The binder, an antibody Fv, covered a face of an anti-sigma factor antagonist from Rhodospirillales where a helix bearing acidic side chains lay beside the first strand and a partly basic N-terminal tail. All structures and binding effects here are model predictions, and experiments might show something different.

Target sequence: MEKRGIQYRLADDGDHLTVALEGRLDFAAERQFQELLADLVVSRKRRVTFDLSGLSHIDSVGLGLLYIAREDLGKVNIALALLRPRETVLRMLELTETTKIFAITR

Starting design: VH: QVQLVESGGGLIQPGGSLRLSCAVSGFTISKTAMTWVRQAPGKGLEWVSVIKMFGLTYYADSVVGRFTISRDNSKNTLYLQMNSLRAEDTAVYYCASNDEGFFNYYYLEYWGQGTLVTVSS VL: DIQMTQSPSTLSASVGDRVTITCRASQSTDLSVAWYQQKPGKAPKLLIYDDDNLASGVPSRFSGSGSGTEFTLTISSLQPDDFATYYCQQYFNIQYTTFGQGTKVDIK

Binder residues carry H: or L: for the heavy or light chain, numbered sequentially along each, and target residues have no prefix. Initially, CDR-H2 spanned Leu10, Leu17 and the helix around Asp39, while CDR-H3 lay along the strand at Gln7 and Tyr8. The light chain reached the tail and the helix residues Arg31 and Glu35.

## Round 1: Two phenylalanines and a serine

The first mutations were H:Phe54 to Leu, H:Phe103 to Met and L:Ser32 to His. H:Phe54 had rested against Leu17, Asp39, Ser43 and Lys45, and H:Phe103 against Gln7 and Tyr8, while L:Ser32 grazed Arg4. Predicted binding fell below that of the starting design.

In a shifted pose, H:Met103 made a backbone hydrogen bond with Tyr8 and L:His32 bonded to Gln32. H:Leu54 reached only Leu10 and Asp39, so losing the broad ring may have outweighed those gains.

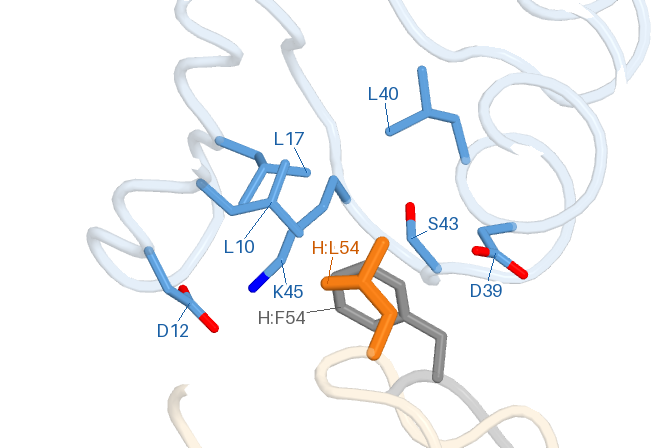
H:Phe54 to Leu near Leu10, Leu17, Asp39, Ser43 and Lys45, with the old side chain gray, the new one orange and target residues blue. The close-ups each come from a single predicted structure, whose polar contacts are dashed; some don't hold up in repeat predictions, and the text doesn't count them.

## Round 2: Amides in the third loops

H:Asn104 to Arg changed a residue lying against Gln7, and L:Gln95 to Asn one without lasting contact. Afterwards, the binder was predicted to hold on far more loosely than the starting design.

The pose moved, with L:Asn95 against Glu35 and H:Arg104 merely brushing Tyr8. Arginine was perhaps too long to sit close to the strand.

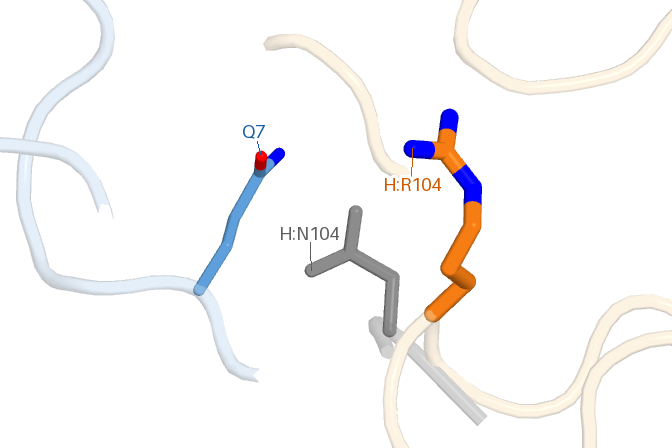
H:Asn104 to Arg beside Gln7.

## Round 3: Along the helix

H:Leu56 to Phe came with L:Ile94 to Leu. The original leucine covered Ala38, Asp39 and Val42, and the isoleucine's backbone hydrogen-bonded to Glu35. With this pair, computed binding weakened sharply.

The binder could not be placed reliably, leaving no contacts to explain the loss or separate the mutations.

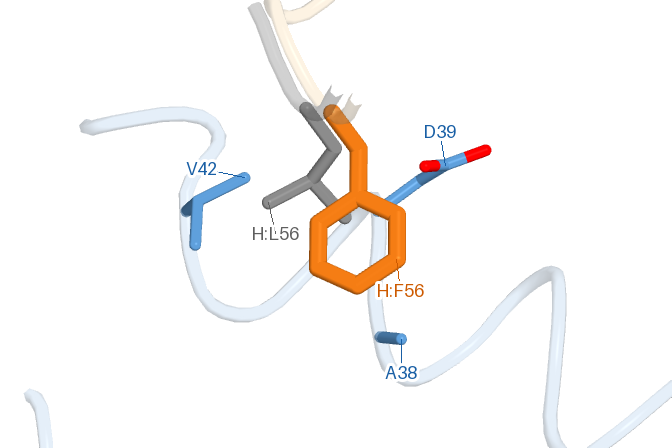
H:Leu56 to Phe beside Ala38, Asp39 and Val42.

## Round 4: Rings in the third loops

H:Phe103 to Val removed the ring on Gln7 and Tyr8, while L:Phe92 to Tyr added a hydroxyl to a residue contacting Arg31. The prediction placed the pair above the starting design, and both were carried forward.

The binder resettled, with H:Val103 just grazing Tyr8 and H:Tyr105 now hydrogen-bonding to Gln7. L:Tyr92 stayed against Arg31 but lost its backbone bond. The smaller valine may have let CDR-H3 fit the strand better, although neither mutation was tested alone.

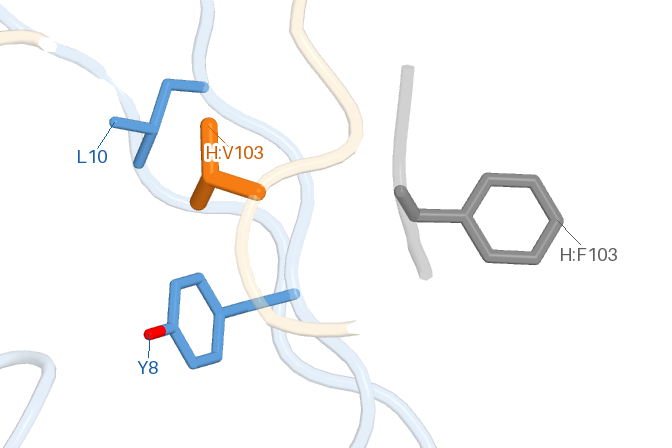
H:Phe103 to Val near Tyr8 and Leu10, with the old binder laid onto the new pose.

## Round 5: The CDR-H3 glycine

Next came H:Gly101 to Glu and L:Gln95 to Asn. The glycine had skimmed Arg9 and Leu10, and the glutamine had no regular partner. The modelled hold was looser than in the best design so far.

H:Glu101 formed no salt bridge with Arg9, L:Asn95 only brushed Glu35, and H:Tyr105 lost its bond to Gln7. The loop may have needed glycine's flexibility.

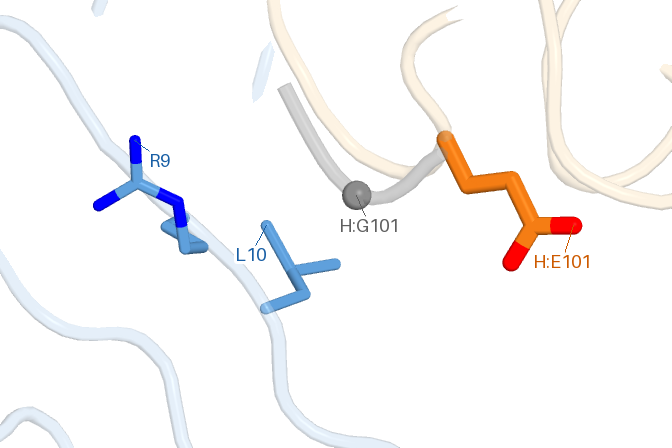
H:Gly101 to Glu near Arg9 and Leu10.

## Round 6: Charges in the heavy chain

This round combined H:Leu56 to Arg over the helix, H:Gly101 to Glu near Arg9, and H:Asn104 to Arg. That asparagine by now hydrogen-bonded to the backbone of Ile6 and Tyr8. Predicted binding weakened.

H:Arg56 formed salt bridges with Glu35 and Asp39, but H:Glu101 found no partner and H:Arg104 gave up the backbone bonds. A short amide suits an exposed strand edge, and the CDR-H3 changes probably cost more than the bridges returned.

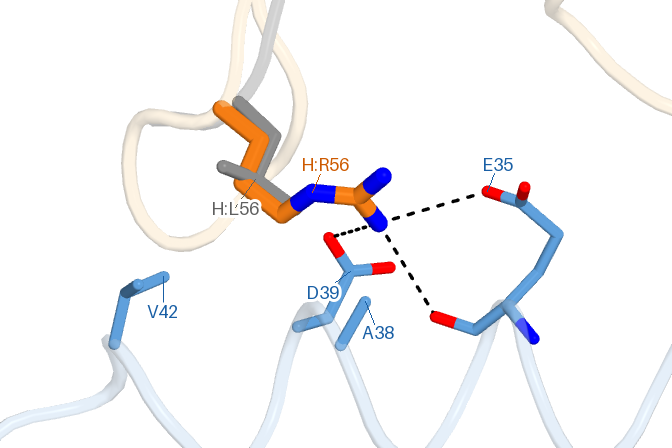
H:Leu56 to Arg with Glu35, Ala38, Asp39 and Val42.

## Round 7: CDR-H2 and a light-chain valine

H:Leu56 to Arg, over Ala38, Asp39 and Val42, was paired with L:Val33 to Leu, which lay off the interface. The calculation put this variant level with the best design so far, and it was not kept.

L:Leu33 stayed out of contact, and the arginine again bridged Glu35 and Asp39. Other contacts went, including the L:Ile94 backbone bond to Glu35, suggesting a roughly even trade.

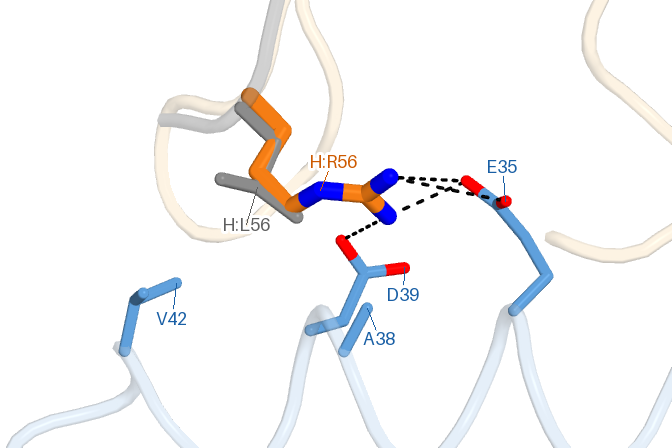
H:Leu56 to Arg against helix residues Glu35, Ala38, Asp39 and Val42.

## Round 8: Three loops together

H:Leu56 to Arg on the helix now accompanied H:Gly101 to Glu, beside Arg9 and Leu10, and L:Gln95 to Asn, at a noncontacting position. The binder was expected to grip more loosely than the best design so far.

The arginine's bridges formed and L:Asn95 bonded to Glu35, but the pose shifted, H:Phe54 left Lys45, and H:Tyr105 lost its Gln7 bond. Given round 5, the arginine's companions were the likelier cause.

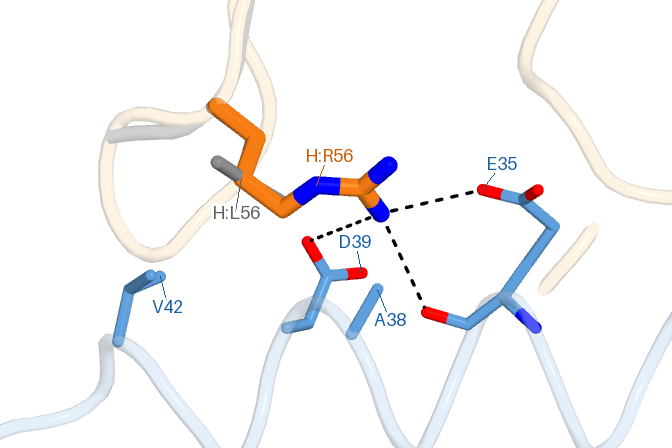
H:Leu56 to Arg near Glu35, Asp39 and Val42.

## Round 9: Opposite charges at the helix

H:Leu56 to Arg, at the Ala38 and Val42 patch, was joined by L:Asn93 to Asp, where the amide lightly touched Arg31 and Glu35. Modelled binding held steady, and neither was retained.

L:Asp93 paired with Arg31, and H:Arg56 with Glu35 and Asp39, while H:Tyr105 and L:Ile94 lost hydrogen bonds. Charged groups must shed water to pair, which may also have limited the return.

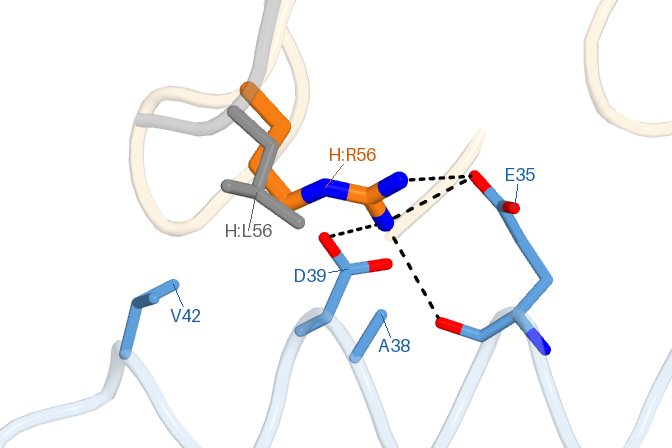
H:Leu56 to Arg alongside Glu35, Ala38 and Asp39.

## Round 10: Across the heavy-chain loops

The mutations were H:Lys31 to Ser, off the interface, H:Leu56 to Arg, on the helix, and H:Asn104 to Arg, at the backbone of Ile6 and Tyr8. The prediction ranked them below the best design so far.

H:Ser31 remained unengaged and H:Arg56 made its usual bridges. In the altered pose H:Val103 gained a backbone bond with Tyr8, but H:Arg104 only leaned on Gln7, again pointing to the loss of asparagine's bonds.

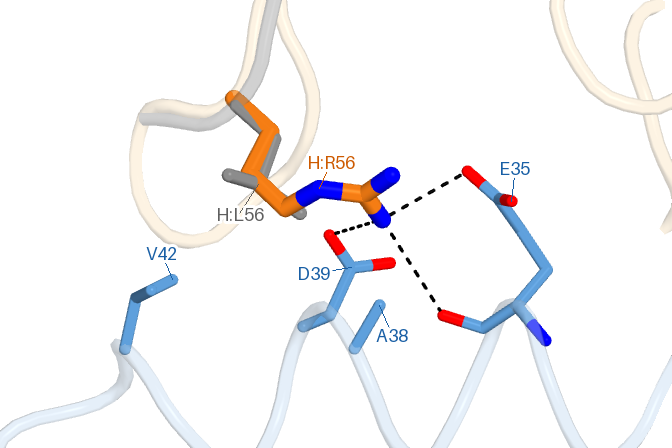
H:Leu56 to Arg shown with Glu35, Asp39 and Val42.

## Round 11: Leucines in CDR-H3

H:Phe102 to Leu replaced a ring grazing Tyr8 and Arg9, and H:Tyr106 to Leu one that lay against Glu35 and hydrogen-bonded to it. The computed grip was looser than in the best design so far.

H:Leu102 kept the same faint contacts, whereas H:Leu106 lost touch with the target. The missing tyrosine seemed the likelier cause, since leucine has no hydroxyl to offer a carboxylate.

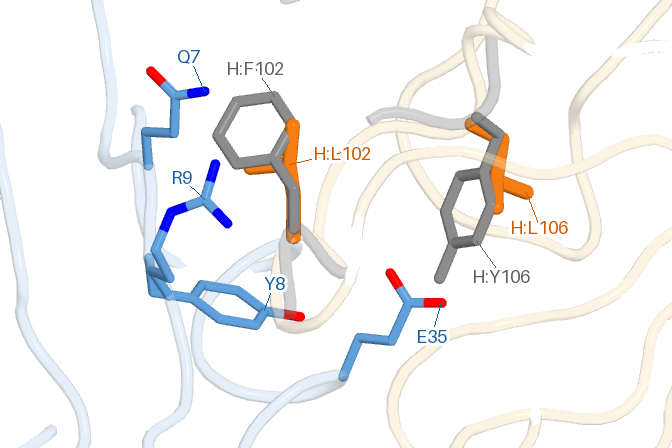
H:Phe102 to Leu and H:Tyr106 to Leu with Gln7, Tyr8, Arg9 and Glu35.

## Round 12: Facing the first strand

H:Met53 to Ile altered the contact with Leu10, and H:Tyr105 to Asn the packing and hydrogen bond at Gln7. Predicted binding improved, and both mutations were carried forward.

H:Ile53 still met Leu10, and H:Asn105 still bonded to Gln7. Elsewhere, H:Phe102 reached Glu22, H:Val103 paired backbone to backbone with Tyr8, and the L:Leu31 backbone bonded to Lys3. More compact side chains may have allowed a closer fit, though their contributions could not be separated.

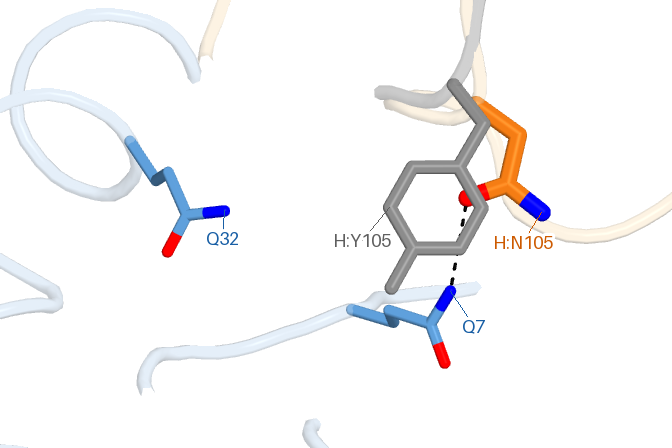
H:Tyr105 to Asn near Gln7 and Gln32.

## Round 13: Helix, strand and tail

This round made H:Leu56 to Ile, H:Asn105 to Gln and L:Leu31 to Asp. The old residues met the helix around Ala38, Gln7 and Lys3, respectively. Computed binding came out level with the best design so far, which stayed in place.

H:Ile56 covered the same patch, H:Gln105 touched Gln7 without bonding, and L:Asp31 disengaged. H:Tyr106 also lost its Glu35 bond. The contacts did not explain why these losses were tolerated.

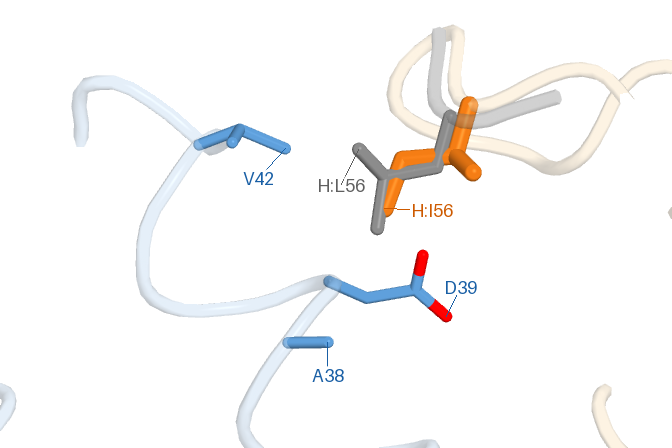
H:Leu56 to Ile beside Ala38, Asp39 and Val42.

## Round 14: A ring and two aspartates

H:Phe102 to Glu came with L:Asp50 to Ala and L:Asp51 to Pro. The ring had spread over Gln7, Tyr8, Arg9 and Glu22, L:Asp50 brushed Gln7, and L:Asp51 paired with Lys3. The binder was predicted to hold far more loosely than the best design so far.

None of the replacements kept a stable contact, and H:Val103 and H:Asn104 lost their bonds to Tyr8. Placing an acid near Glu22, removing acids by the tail and constraining CDR-L2 with proline could each have contributed.

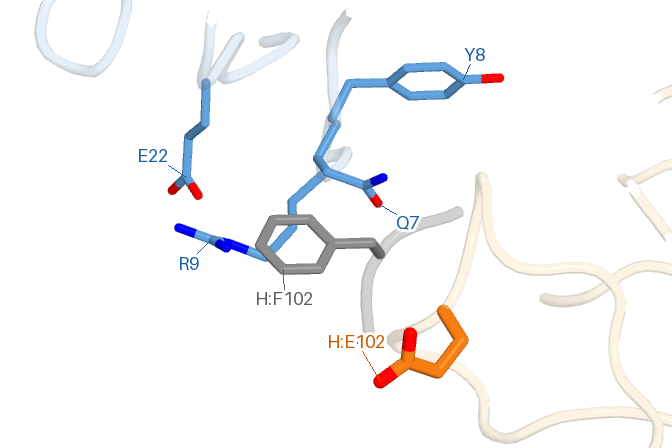
H:Phe102 to Glu with Gln7, Tyr8, Arg9 and Glu22.

## Round 15: Polar light-chain positions

L:Ser32 to Leu changed a residue grazing Lys3, and L:Asn93 to Asp one now resting on Glu35. Expected binding held steady, and the pair was left behind.

L:Leu32 skimmed Gln32, and L:Asp93 this time sat near the like charge of Glu35. Bonds to Lys3 and Glu35 disappeared too, so the contacts suggested a penalty that the outcome did not show.

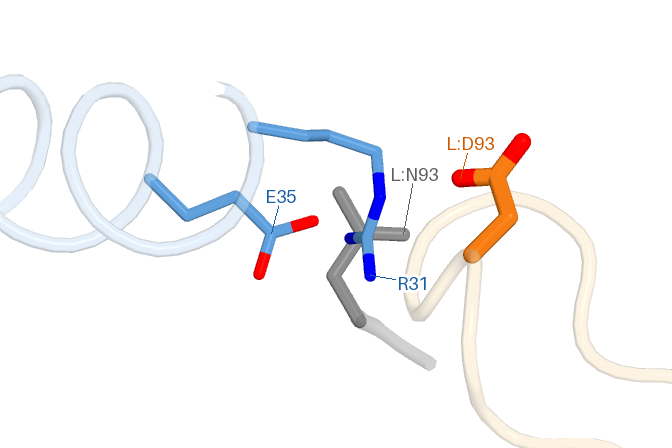
L:Asn93 to Asp near Arg31 and Glu35.

## Round 16: Helix and tail

H:Leu56 to Arg, over Ala38, Asp39 and Val42, was combined with L:Ser32 to Asn and L:Asp52 to Ser, where the old residues grazed Lys3 and Met1, respectively. The prediction placed this above the best design so far, and all three were kept.

H:Arg56 bridged Glu35 and Asp39 while preserving leucine's packing, H:Tyr58 bonded to Glu35, and L:Asn32 bonded to Lys3. L:Ser52 had no partner, and the bonds from H:Asn105 to Gln7 and H:Tyr106 to Glu35 went. Since no earlier arginine variant had improved, the gain may have depended on the light-chain mutations or the background from round 12.

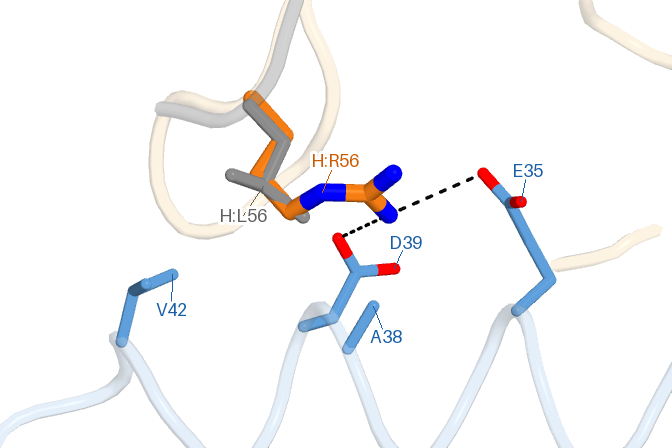
H:Leu56 to Arg beside Glu35, Ala38, Asp39 and Val42.

## Round 17: The amide pair revisited

H:Asn104 to Arg and L:Gln95 to Asn returned in this new background. The asparagine held the backbone of Ile6 and Tyr8, and the glutamine remained unengaged. Modelled binding weakened greatly.

H:Arg104 touched Tyr8 without those bonds, H:Phe102 came away from Gln7 and Tyr8, and L:Asn95 scarcely reached Glu35. Disruption along the strand was the likeliest explanation.

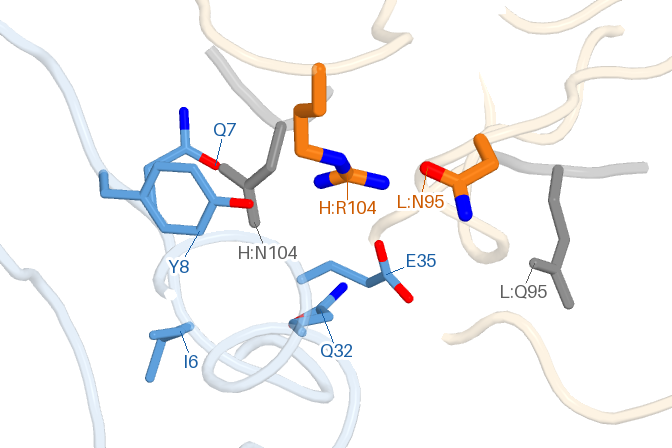
H:Asn104 to Arg and L:Gln95 to Asn with Ile6, Gln7, Tyr8, Gln32 and Glu35.

## What the predictions favored

The best design overall came from round 16 and was predicted to bind far better than the start, with a confidently modelled interface. It carried H:Met53 to Ile, H:Leu56 to Arg, H:Phe103 to Val, H:Tyr105 to Asn, L:Ser32 to Asn, L:Asp52 to Ser and L:Phe92 to Tyr.

Final design: VH: QVQLVESGGGLIQPGGSLRLSCAVSGFTISKTAMTWVRQAPGKGLEWVSVIKIFGRTYYADSVVGRFTISRDNSKNTLYLQMNSLRAEDTAVYYCASNDEGFVNNYYLEYWGQGTLVTVSS VL: DIQMTQSPSTLSASVGDRVTITCRASQSTDLNVAWYQQKPGKAPKLLIYDDSNLASGVPSRFSGSGSGTEFTLTISSLQPDDFATYYCQQYYNIQYTTFGQGTKVDIK

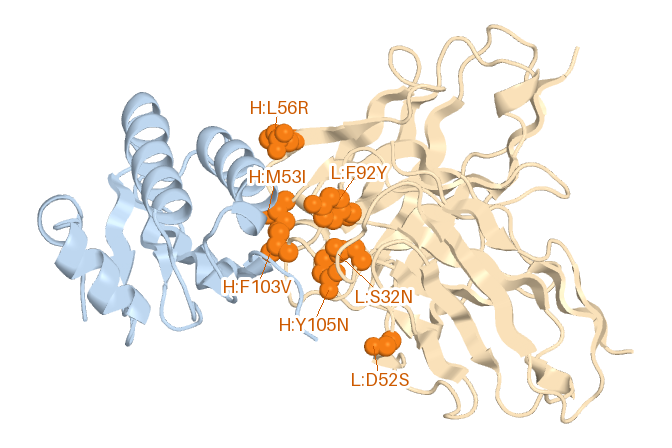
The final complex, with the target pale blue, the binder pale orange and side chains that differ from the start as orange spheres.

Because mutations always came in groups, preferences at single positions remained inferences. Along the strand, the predictions favored a CDR-H3 close enough to bond to the target's backbone: phenylalanine at H:102, compact residues at H:103 and H:105, and especially asparagine at H:104. Beside it, they favored a hydrophobic H:53 on Leu10 and an aromatic H:54 reaching Leu17.

At the helix, the favored design met Glu35 and Asp39 with H:Lys52 and H:Arg56, supported by the H:Tyr58 hydroxyl, while the arginine's aliphatic stem covered Ala38 and Val42. L:Tyr92 and L:Asn93 held Arg31, and polar or acidic residues at L:30, L:32 and L:50 met Lys3 and Arg4.

The predictions disfavored every combination containing arginine at H:104, glutamate at H:101 or H:102, asparagine at L:95, leucine at H:54 or H:106, or phenylalanine at H:56. Added salt bridges did not ensure a predicted gain, and they fared best where the close fit to the strand was preserved.